Nanobody variants against a Dialister solanesyl diphosphate synthase

A lone tryptophan sits on a helix of this target, offering a broad aromatic surface at a site that also contains leucines and charged side chains. The target is a polyprenyl synthetase, solanesyl diphosphate synthase from Dialister, or possibly one domain of it.

Target sequence: MGSALFPNKRLLNIRELIDYTGLGESKAKRWAREIGAAKKIGRRTVYDRKIIDKCIDELARQEA

Starting nanobody: EVQLVESGGGLVQAGGSLRLSCAASGFTSNYLLMGWYRQAPGKQRVVVASINRIGITKYANSVKGRFTISRDNAKNTVYLQMNSLKPEDTAVYYCARLDITDYGGEFSWGQGTQVTVSS

Predicted structure:
């Protein structure tokens, strides 16, 4: 088992996003914004894992 | 470029078990998802099981409870343990890996391994 995040955490910070996606910081931020997963809460940006998972699931089904 | 090599397919009686392996080689970069797909004769290729970077698994309803996906990151290998096999599981099984590029999602595919379940 490689890196592990908290499995039930929905709102990820940037480090967790990078670990979860395996993308570099710039690509992870850009992709997350493009799919609508980036959210502002106060001065912080967090990343909605449910939206990320939905996008990944849709990609997986489209290839099938 | 990553290359994926499946092994472990074969002919088995209904109720039997097989374990498929998928070894990744050529590049050790990160990935969003690895999974197993299958394509039965005359049908679309469909997702069977997937595992993400933190170990969260998902299964098609038709295999839940019978199949288990797992991985060994030290060996860059993903496994599919298939128990209680049924004739309906007969298909070519493909290993797949999903990356995100600047142009969207990209899948890498193995060549496939035949699984045949006789009644």
């Amino acid at each position: 088992m490689g890196s592990a995040l908290f499995p039930n955490k929905r709102l990820l910070n940037i480090r967790e996003l990078i670990d979860y996606t395996g993308l570099g910081e710039s690509k992870a931020k850009r992709w997350a914004r493009e799919i609508g997963a980036a959210k502002k809460i106060g001065r912080r940006t967090v990343y909605d894992r449910k939206i990320i998972d939905k996008c990944i699931d849709e990609l997986a089904r489209q290839e099938a | 470029e990553v290359q994926l090599v499946e092994s472990g397919g074969g002919l088995v009686q209904a109720g039997g078990s097989l374990r498929l392996s998928c070894a990744a080689s050529g590049f050790t970069s990160n990935y969003l998802l690895m999974g197993w797909y299958r394509q039965a004769p005359g049908k679309q290729r469909v997702v069977v099981a997937s595992i993400n970077r933190i170990g969260i698994t998902k299964y098609a309803n038709s295999v839940k409870g019978r199949f288990t996906i797992s991985r060994d990151n030290a060996k860059n290998t993903v496994y599919l343990q298939m128990n209680s096999l049924k004739p309906e599981d007969t298909a070519v099984y493909y290993c797949a890996r999903l990356d995100i590029t600047d142009y969207g999602g990209e899948f890498s595919w193995g060549q496939g391994t035949q699984v045949t379940v006789s009644s």

Every structure and binding outcome here is a computed prediction, with nothing measured. Numbering runs sequentially along each chain, without an antibody scheme. Changes are always to the binder, whose binding loops are CDR1, CDR2 and CDR3. Each round modifies the incumbent, the best design so far, and is compared with it.

Round 1. How does binding shift, if at all, with I100->D + F107->R? Prediction: It shifts downward. In the incumbent's CDR3, I100 rests against target L23 and W31, and F107 against target L59, A60 and E63. The variant has no reliable pose. An aspartate probably suits the first, oily patch poorly, but the two effects cannot be separated.

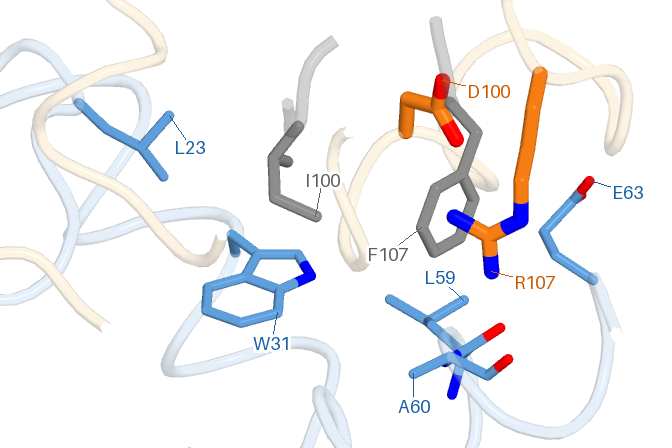
I100->D + F107->R overlaid on the incumbent's pose near target L23, W31, L59 and E63, with old side chains gray, new ones orange and target residues blue. Each close-up shows one of several predicted models, with close polar atoms joined by dashes; only those that persist from model to model count as bonds in the text.

Round 2. What is the expected outcome of I100->M + F107->I? Prediction: Binding is likely impaired. Both CDR3 positions stay hydrophobic, yet the binder cannot be placed with confidence. This suggests that shape matters as well as greasiness.

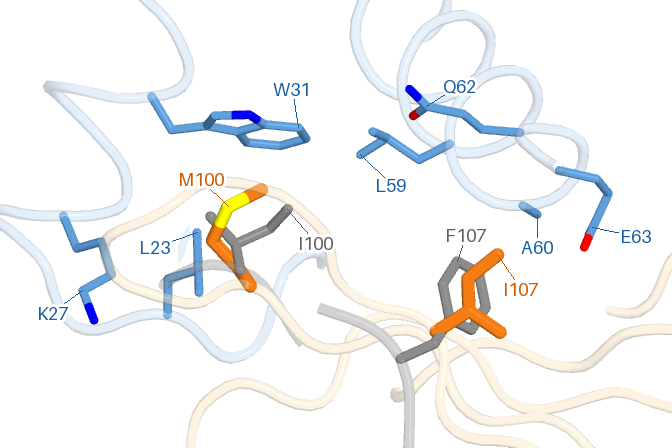
I100->M + F107->I near target L23, W31, L59 and E63.

Round 3. Does N30->S + R53->G reduce affinity? Prediction: Yes, it seems to decrease. N30 in CDR1 touches target G22, while R53 in CDR2 lies against target T21 and G22 and hydrogen-bonds to the target D19 backbone. The new pose is uncertain, but glycine has no side chain to replace arginine's reach.

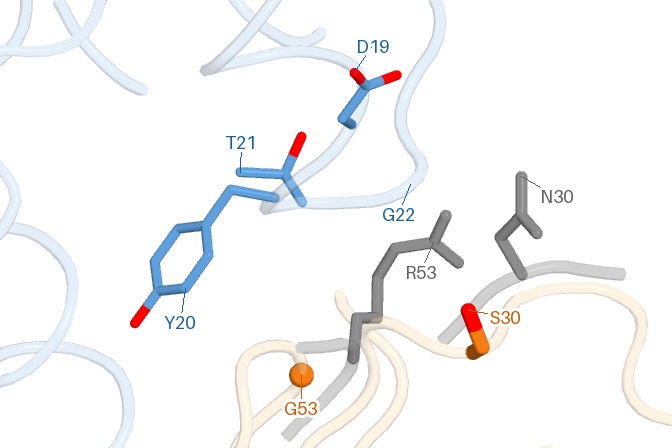
N30->S + R53->G near target D19 through G22.

Round 4. How does binding shift with I56->D + D102->W? Prediction: It moves downward. Binder I56 in CDR2 only grazes target P7 and R49, whereas D102 in CDR3 forms a salt bridge with target R30. No dependable pose emerges, though the missing negative charge at 102 is a plausible cost.

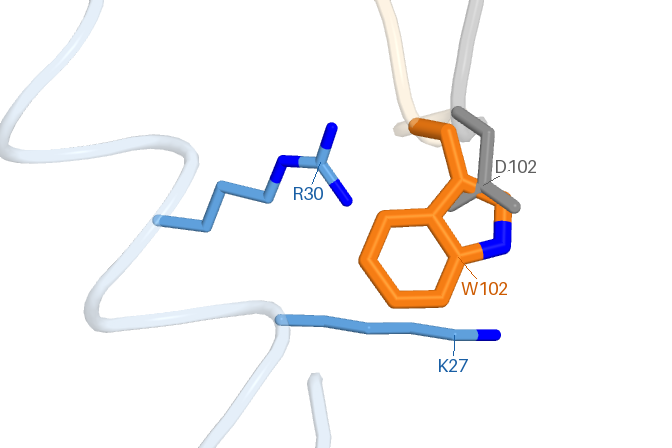
D102->W near target K27 and R30.

Round 5. What should we expect from L32->Y + F107->Y? Prediction: Binding is likely weaker. L32 in CDR1 nestles among target T21, W31 and I56, and F107 covers target L59 and A60. Tyrosine adds bulk and a hydroxyl at each position, which may disturb the fit, but the variant's placement is unresolved.

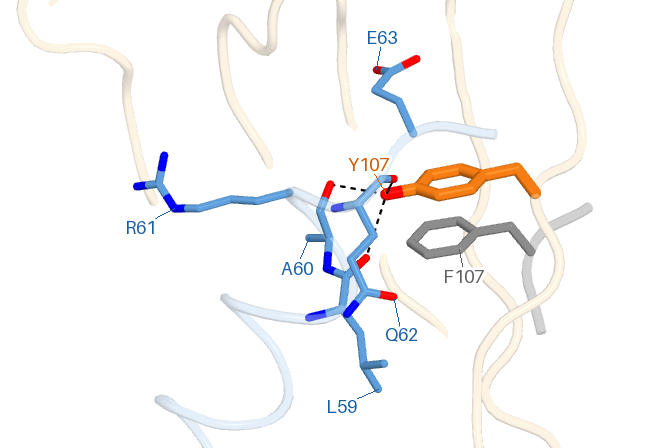
F107->Y near target L59 through E63.

Round 6. Does G55->W + K58->N lower affinity? Prediction: Yes, it appears to fall. In CDR2, G55 has no lasting contact, while K58 forms a salt bridge with target D57. Neutral asparagine cannot keep that charge pair. Without a trustworthy pose, the added tryptophan's part is unknown.

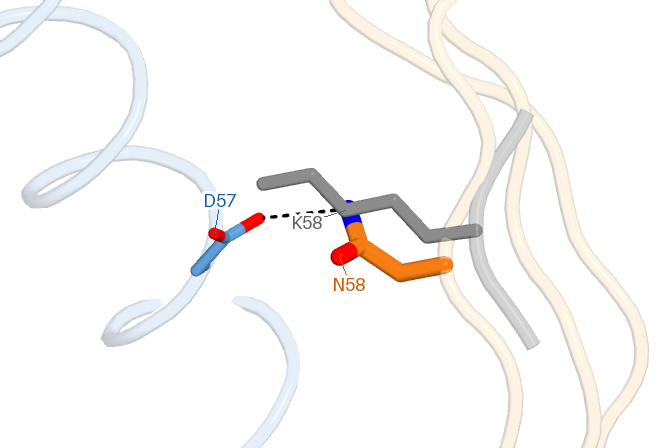
K58->N near target D57.

Round 7. Which way, if any, does I54->Y + I100->L move binding? Prediction: Downward. I54 in CDR2 leans on target L5 and Y20, and I100 on target L23 and W31. Either patch may prefer isoleucine's branching close to the backbone, although there is no clear pose to confirm it.

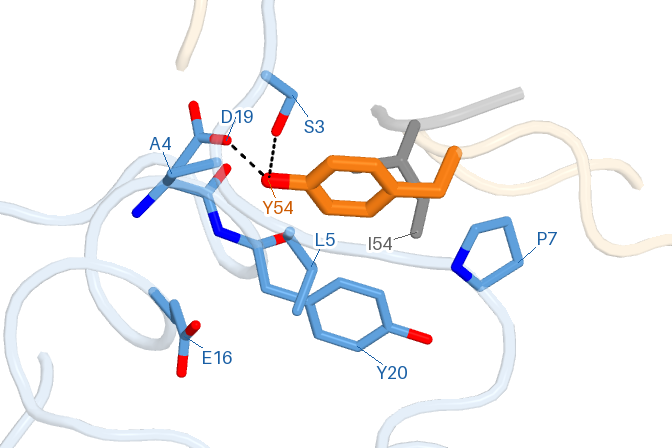
I54->Y near target L5, P7, D19 and Y20.

Round 8. What is the expected outcome of Y31->F + G55->D? Prediction: Binding is likely comparable. Either ring at binder position 31 in CDR1 only brushes target T21, and the new D55 skims target M1 and G2, so both positions appear peripheral. Framework W109 gains a hydrogen bond to target E63 without evident benefit, and the incumbent stays.

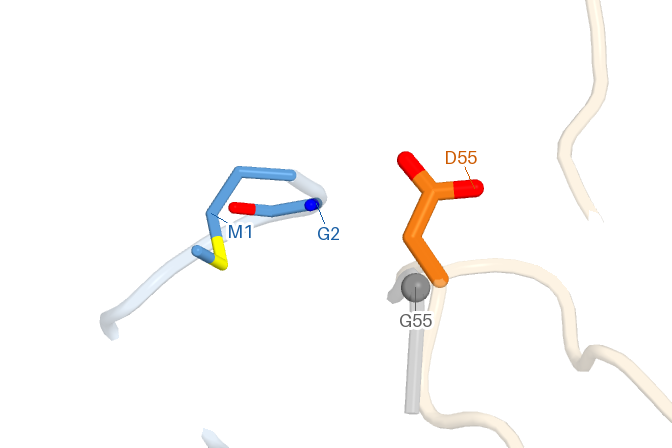
G55->D near target M1 and G2.

Round 9. Does I100->L + F107->G reduce affinity? Prediction: Yes, it seems to drop. Glycine removes the ring lying on target L59, A60 and E63, while leucine reshapes the side chain facing target W31. The pose is uncertain, and either change could contribute.

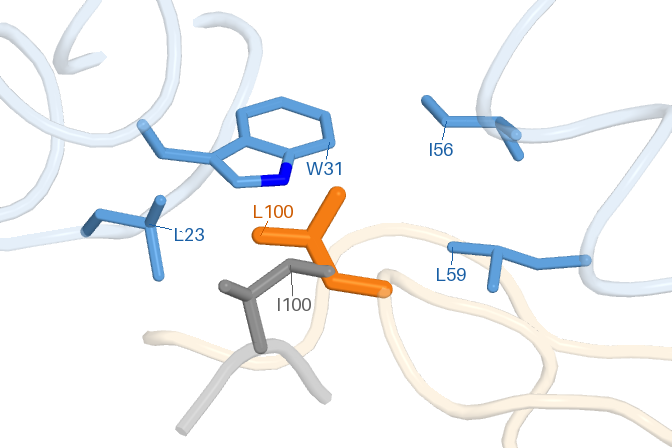
I100->L overlaid on the incumbent's pose near target L23, W31, I56 and L59.

Round 10. How does binding respond to L32->K + I54->H? Prediction: It shifts downward. Lysine brings charge to the position facing target W31 and I56, and histidine brings polarity to the one facing target L5 and Y20. These largely nonpolar surfaces probably compensate poorly for lost water, though no firm pose is available.

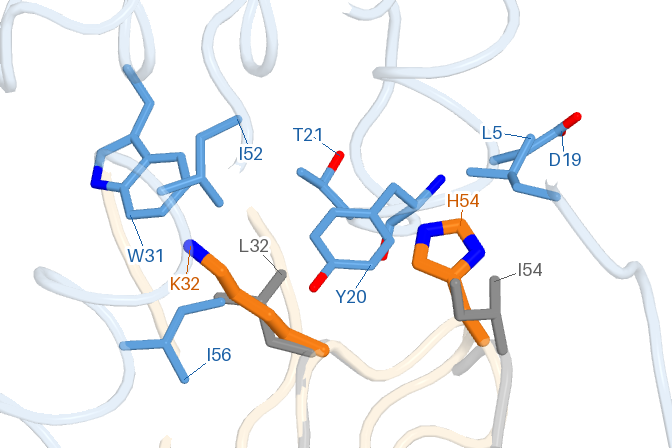
L32->K + I54->H overlaid on the incumbent's pose near target L5, Y20, W31 and I56.

Round 11. What is expected of R53->N + G105->I? Prediction: Binding is likely impaired. Asparagine may be too short to reach the target D19 backbone. G105 in CDR3 only grazes target L59, and with the pose unresolved, how isoleucine fits there is unknown.

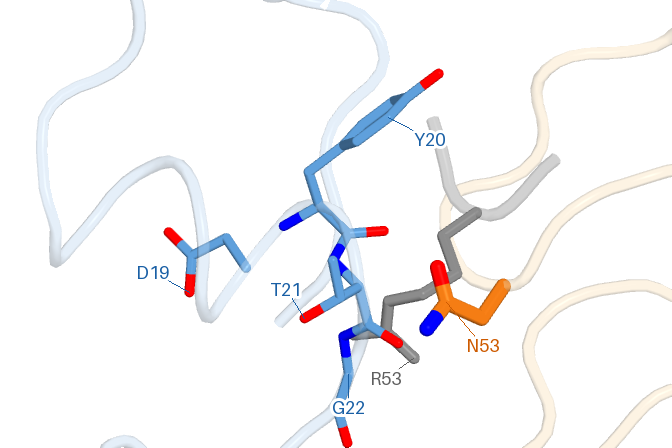
R53->N near target D19 through G22.

Round 12. Does Y31->I + I100->P weaken binding? Prediction: Yes, it seems to. Binder Y31 has little contact to lose, whereas proline at 100 could bend CDR3 away from target L23 and W31. That remains an inference, since the variant cannot be placed reliably.

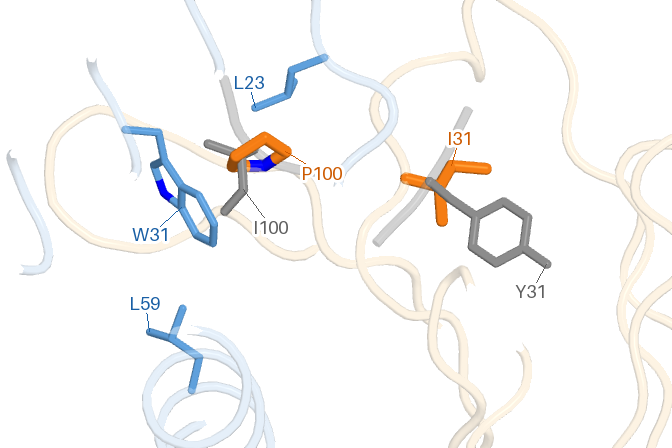
Y31->I + I100->P near target L23, W31 and L59.

Round 13. How does binding shift, if at all, with G105->P + F107->R? Prediction: It shifts sharply upward. P105 settles against target L59, which glycine hardly reaches. R107 trades the ring's packing for hydrogen bonds to the backbone of target A60 and Q62. In the framework, Q44 gains packing and a hydrogen bond with target E63, and W109 replaces Y37 against target A64.

Proline may stiffen CDR3 while arginine satisfies exposed carbonyls at the end of a target helix. F107->R also appears in the weaker variant of round 1, so the accompanying change matters. Both changes carry forward.

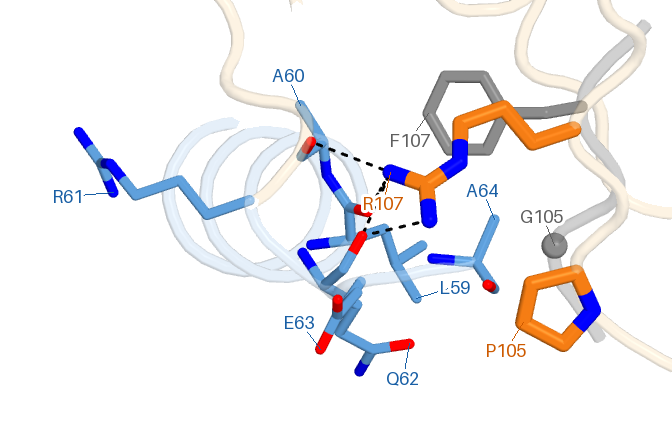
G105->P + F107->R near target L59 through A64.

Round 14. What is the expected outcome of D99->T + R107->H? Prediction: Binding is likely improved. Position 99 in CDR3 only brushes target L23, before and after. H107 hydrogen-bonds to the backbone of target L59 in place of A60 and Q62, and binder R53 gains contact with target Y20. A compact donor may suit the helix end, though removing the charge at 99 could also help. Both changes join the incumbent.

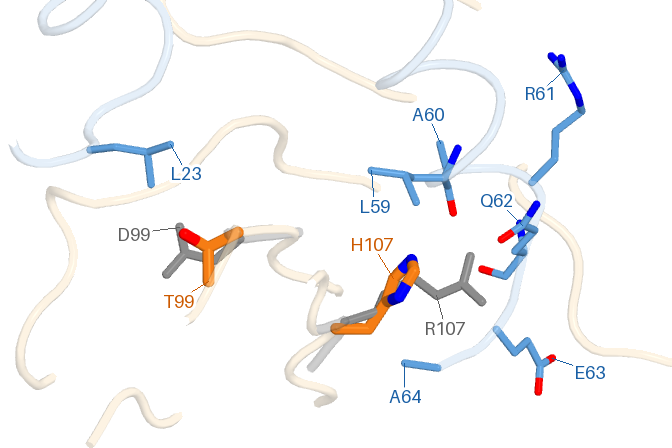
D99->T + R107->H near target L23 and L59 through A64.

Round 15. Does R53->W + I54->T reduce affinity? Prediction: Yes, it seems to decrease greatly. W53 still meets target T21 and G22 but loses target Y20 and the D19 backbone bond. T54 keeps target Y20 but loses L5. Binder N52's hydrogen bond to target Y20 also disappears, as does a salt bridge from binder D102 to target K27. New contacts elsewhere with target L5, L23 and K27 apparently cannot compensate.

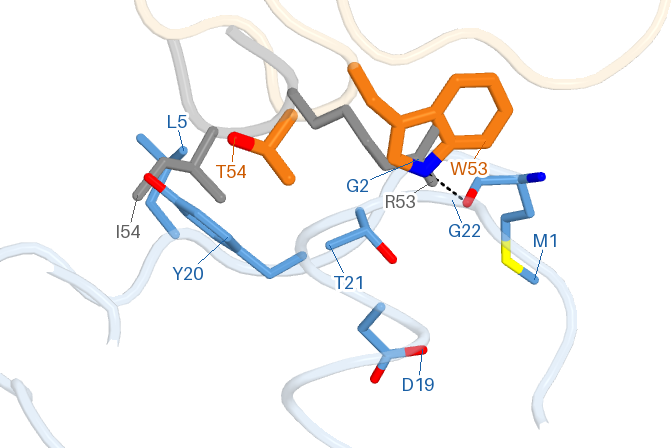
R53->W + I54->T near target L5 and D19 through G22.

Round 16. How does binding shift with D102->Y + H107->Y? Prediction: It falls steeply. D102 pairs with both target K27 and R30, whereas Y102 merely grazes R30. Y107 hydrogen-bonds to the backbone of target L59 and A60 and adds packing, while binder I54 slides from target L5 to F6. Since position 107 gains contacts, the lost salt bridges seem the likelier cause.

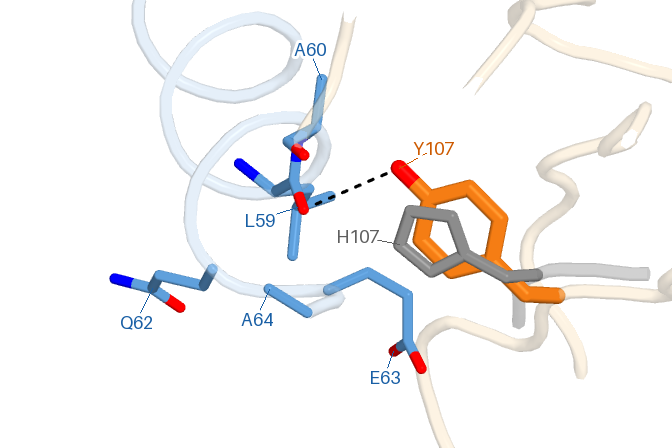
H107->Y near target L59, A60 and E63.

Round 17. What should we expect from N52->L + I100->G? Prediction: Binding is likely much impaired. Leucine's side chain cannot reproduce the hydrogen bond from N52 in CDR2 to target Y20, and glycine offers nothing to cover target L23 and W31. No credible pose emerges, and both losses may count.

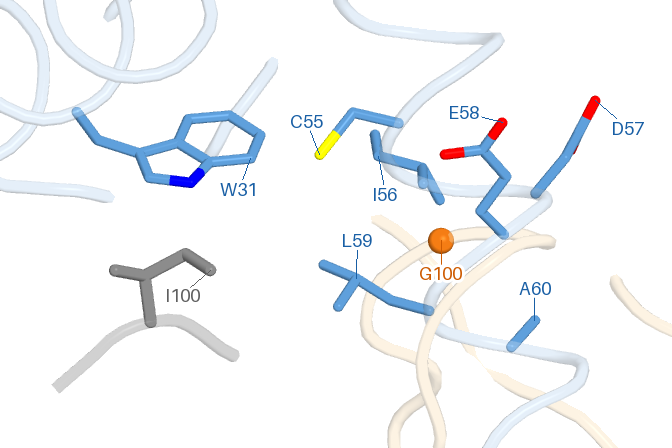
I100->G overlaid on the incumbent's pose near target W31, I56 and L59.

Round 18. Does Y31->W + I56->T reduce affinity? Prediction: No, it seems to increase. Binder W31 only skims target T21 and G22, as the tyrosine does. Binder I56 rests on target P7 in the incumbent, while T56 has no lasting contact. The contacts do not explain the gain. Both changes are kept.

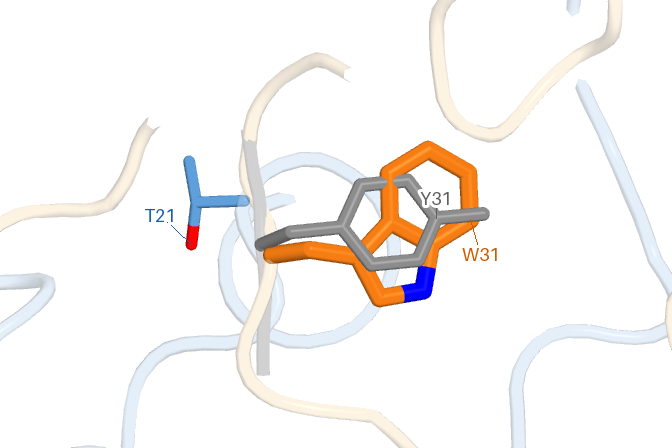
Y31->W near target T21.

The best design overall carries Y31->W + I56->T + D99->T + G105->P + F107->H. It is predicted to bind far better than the start, with a confidently modelled interface.

Final sequence: EVQLVESGGGLVQAGGSLRLSCAASGFTSNWLLMGWYRQAPGKQRVVVASINRIGTTKYANSVKGRFTISRDNAKNTVYLQMNSLKPEDTAVYYCARLTITDYGPEHSWGQGTQVTVSS

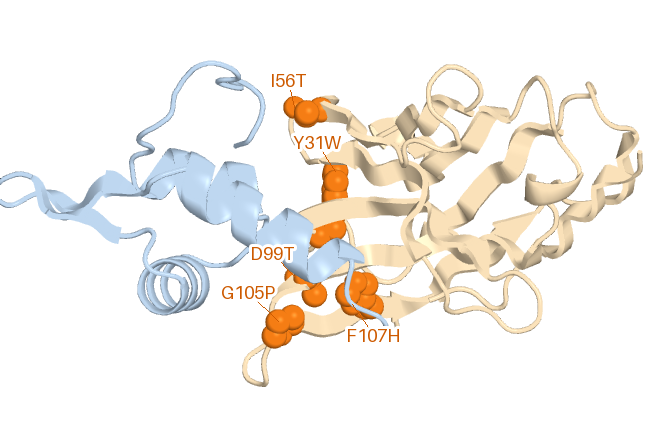
The whole final complex, with the target pale blue, the binder pale orange and side chains that differ from the start as orange spheres.

The predictions favor a binder that covers this target's nonpolar surfaces with well-fitted aliphatic side chains: L32 and I100 around target W31, L33 on target I56, I54 on target L5, P7 and Y20, and L98 and P105 on target L59. Around these they favor matched polar partners: N52 for target Y20, R53 for the target D19 backbone, K58 for target D57, and D102 for target K27 and R30. With proline at 105, they favor a donor such as histidine at 107, facing the backbone at the target's helix end. Binder positions 31, 56 and 99 appear to leave room for variation.

Because every round pairs two changes, these individual preferences are inferences. The predictions argue against adding charge or polarity to the aliphatic contacts, shortening or replacing R53, removing the salt bridges, and assuming that any hydrophobic side chain can stand in for I100.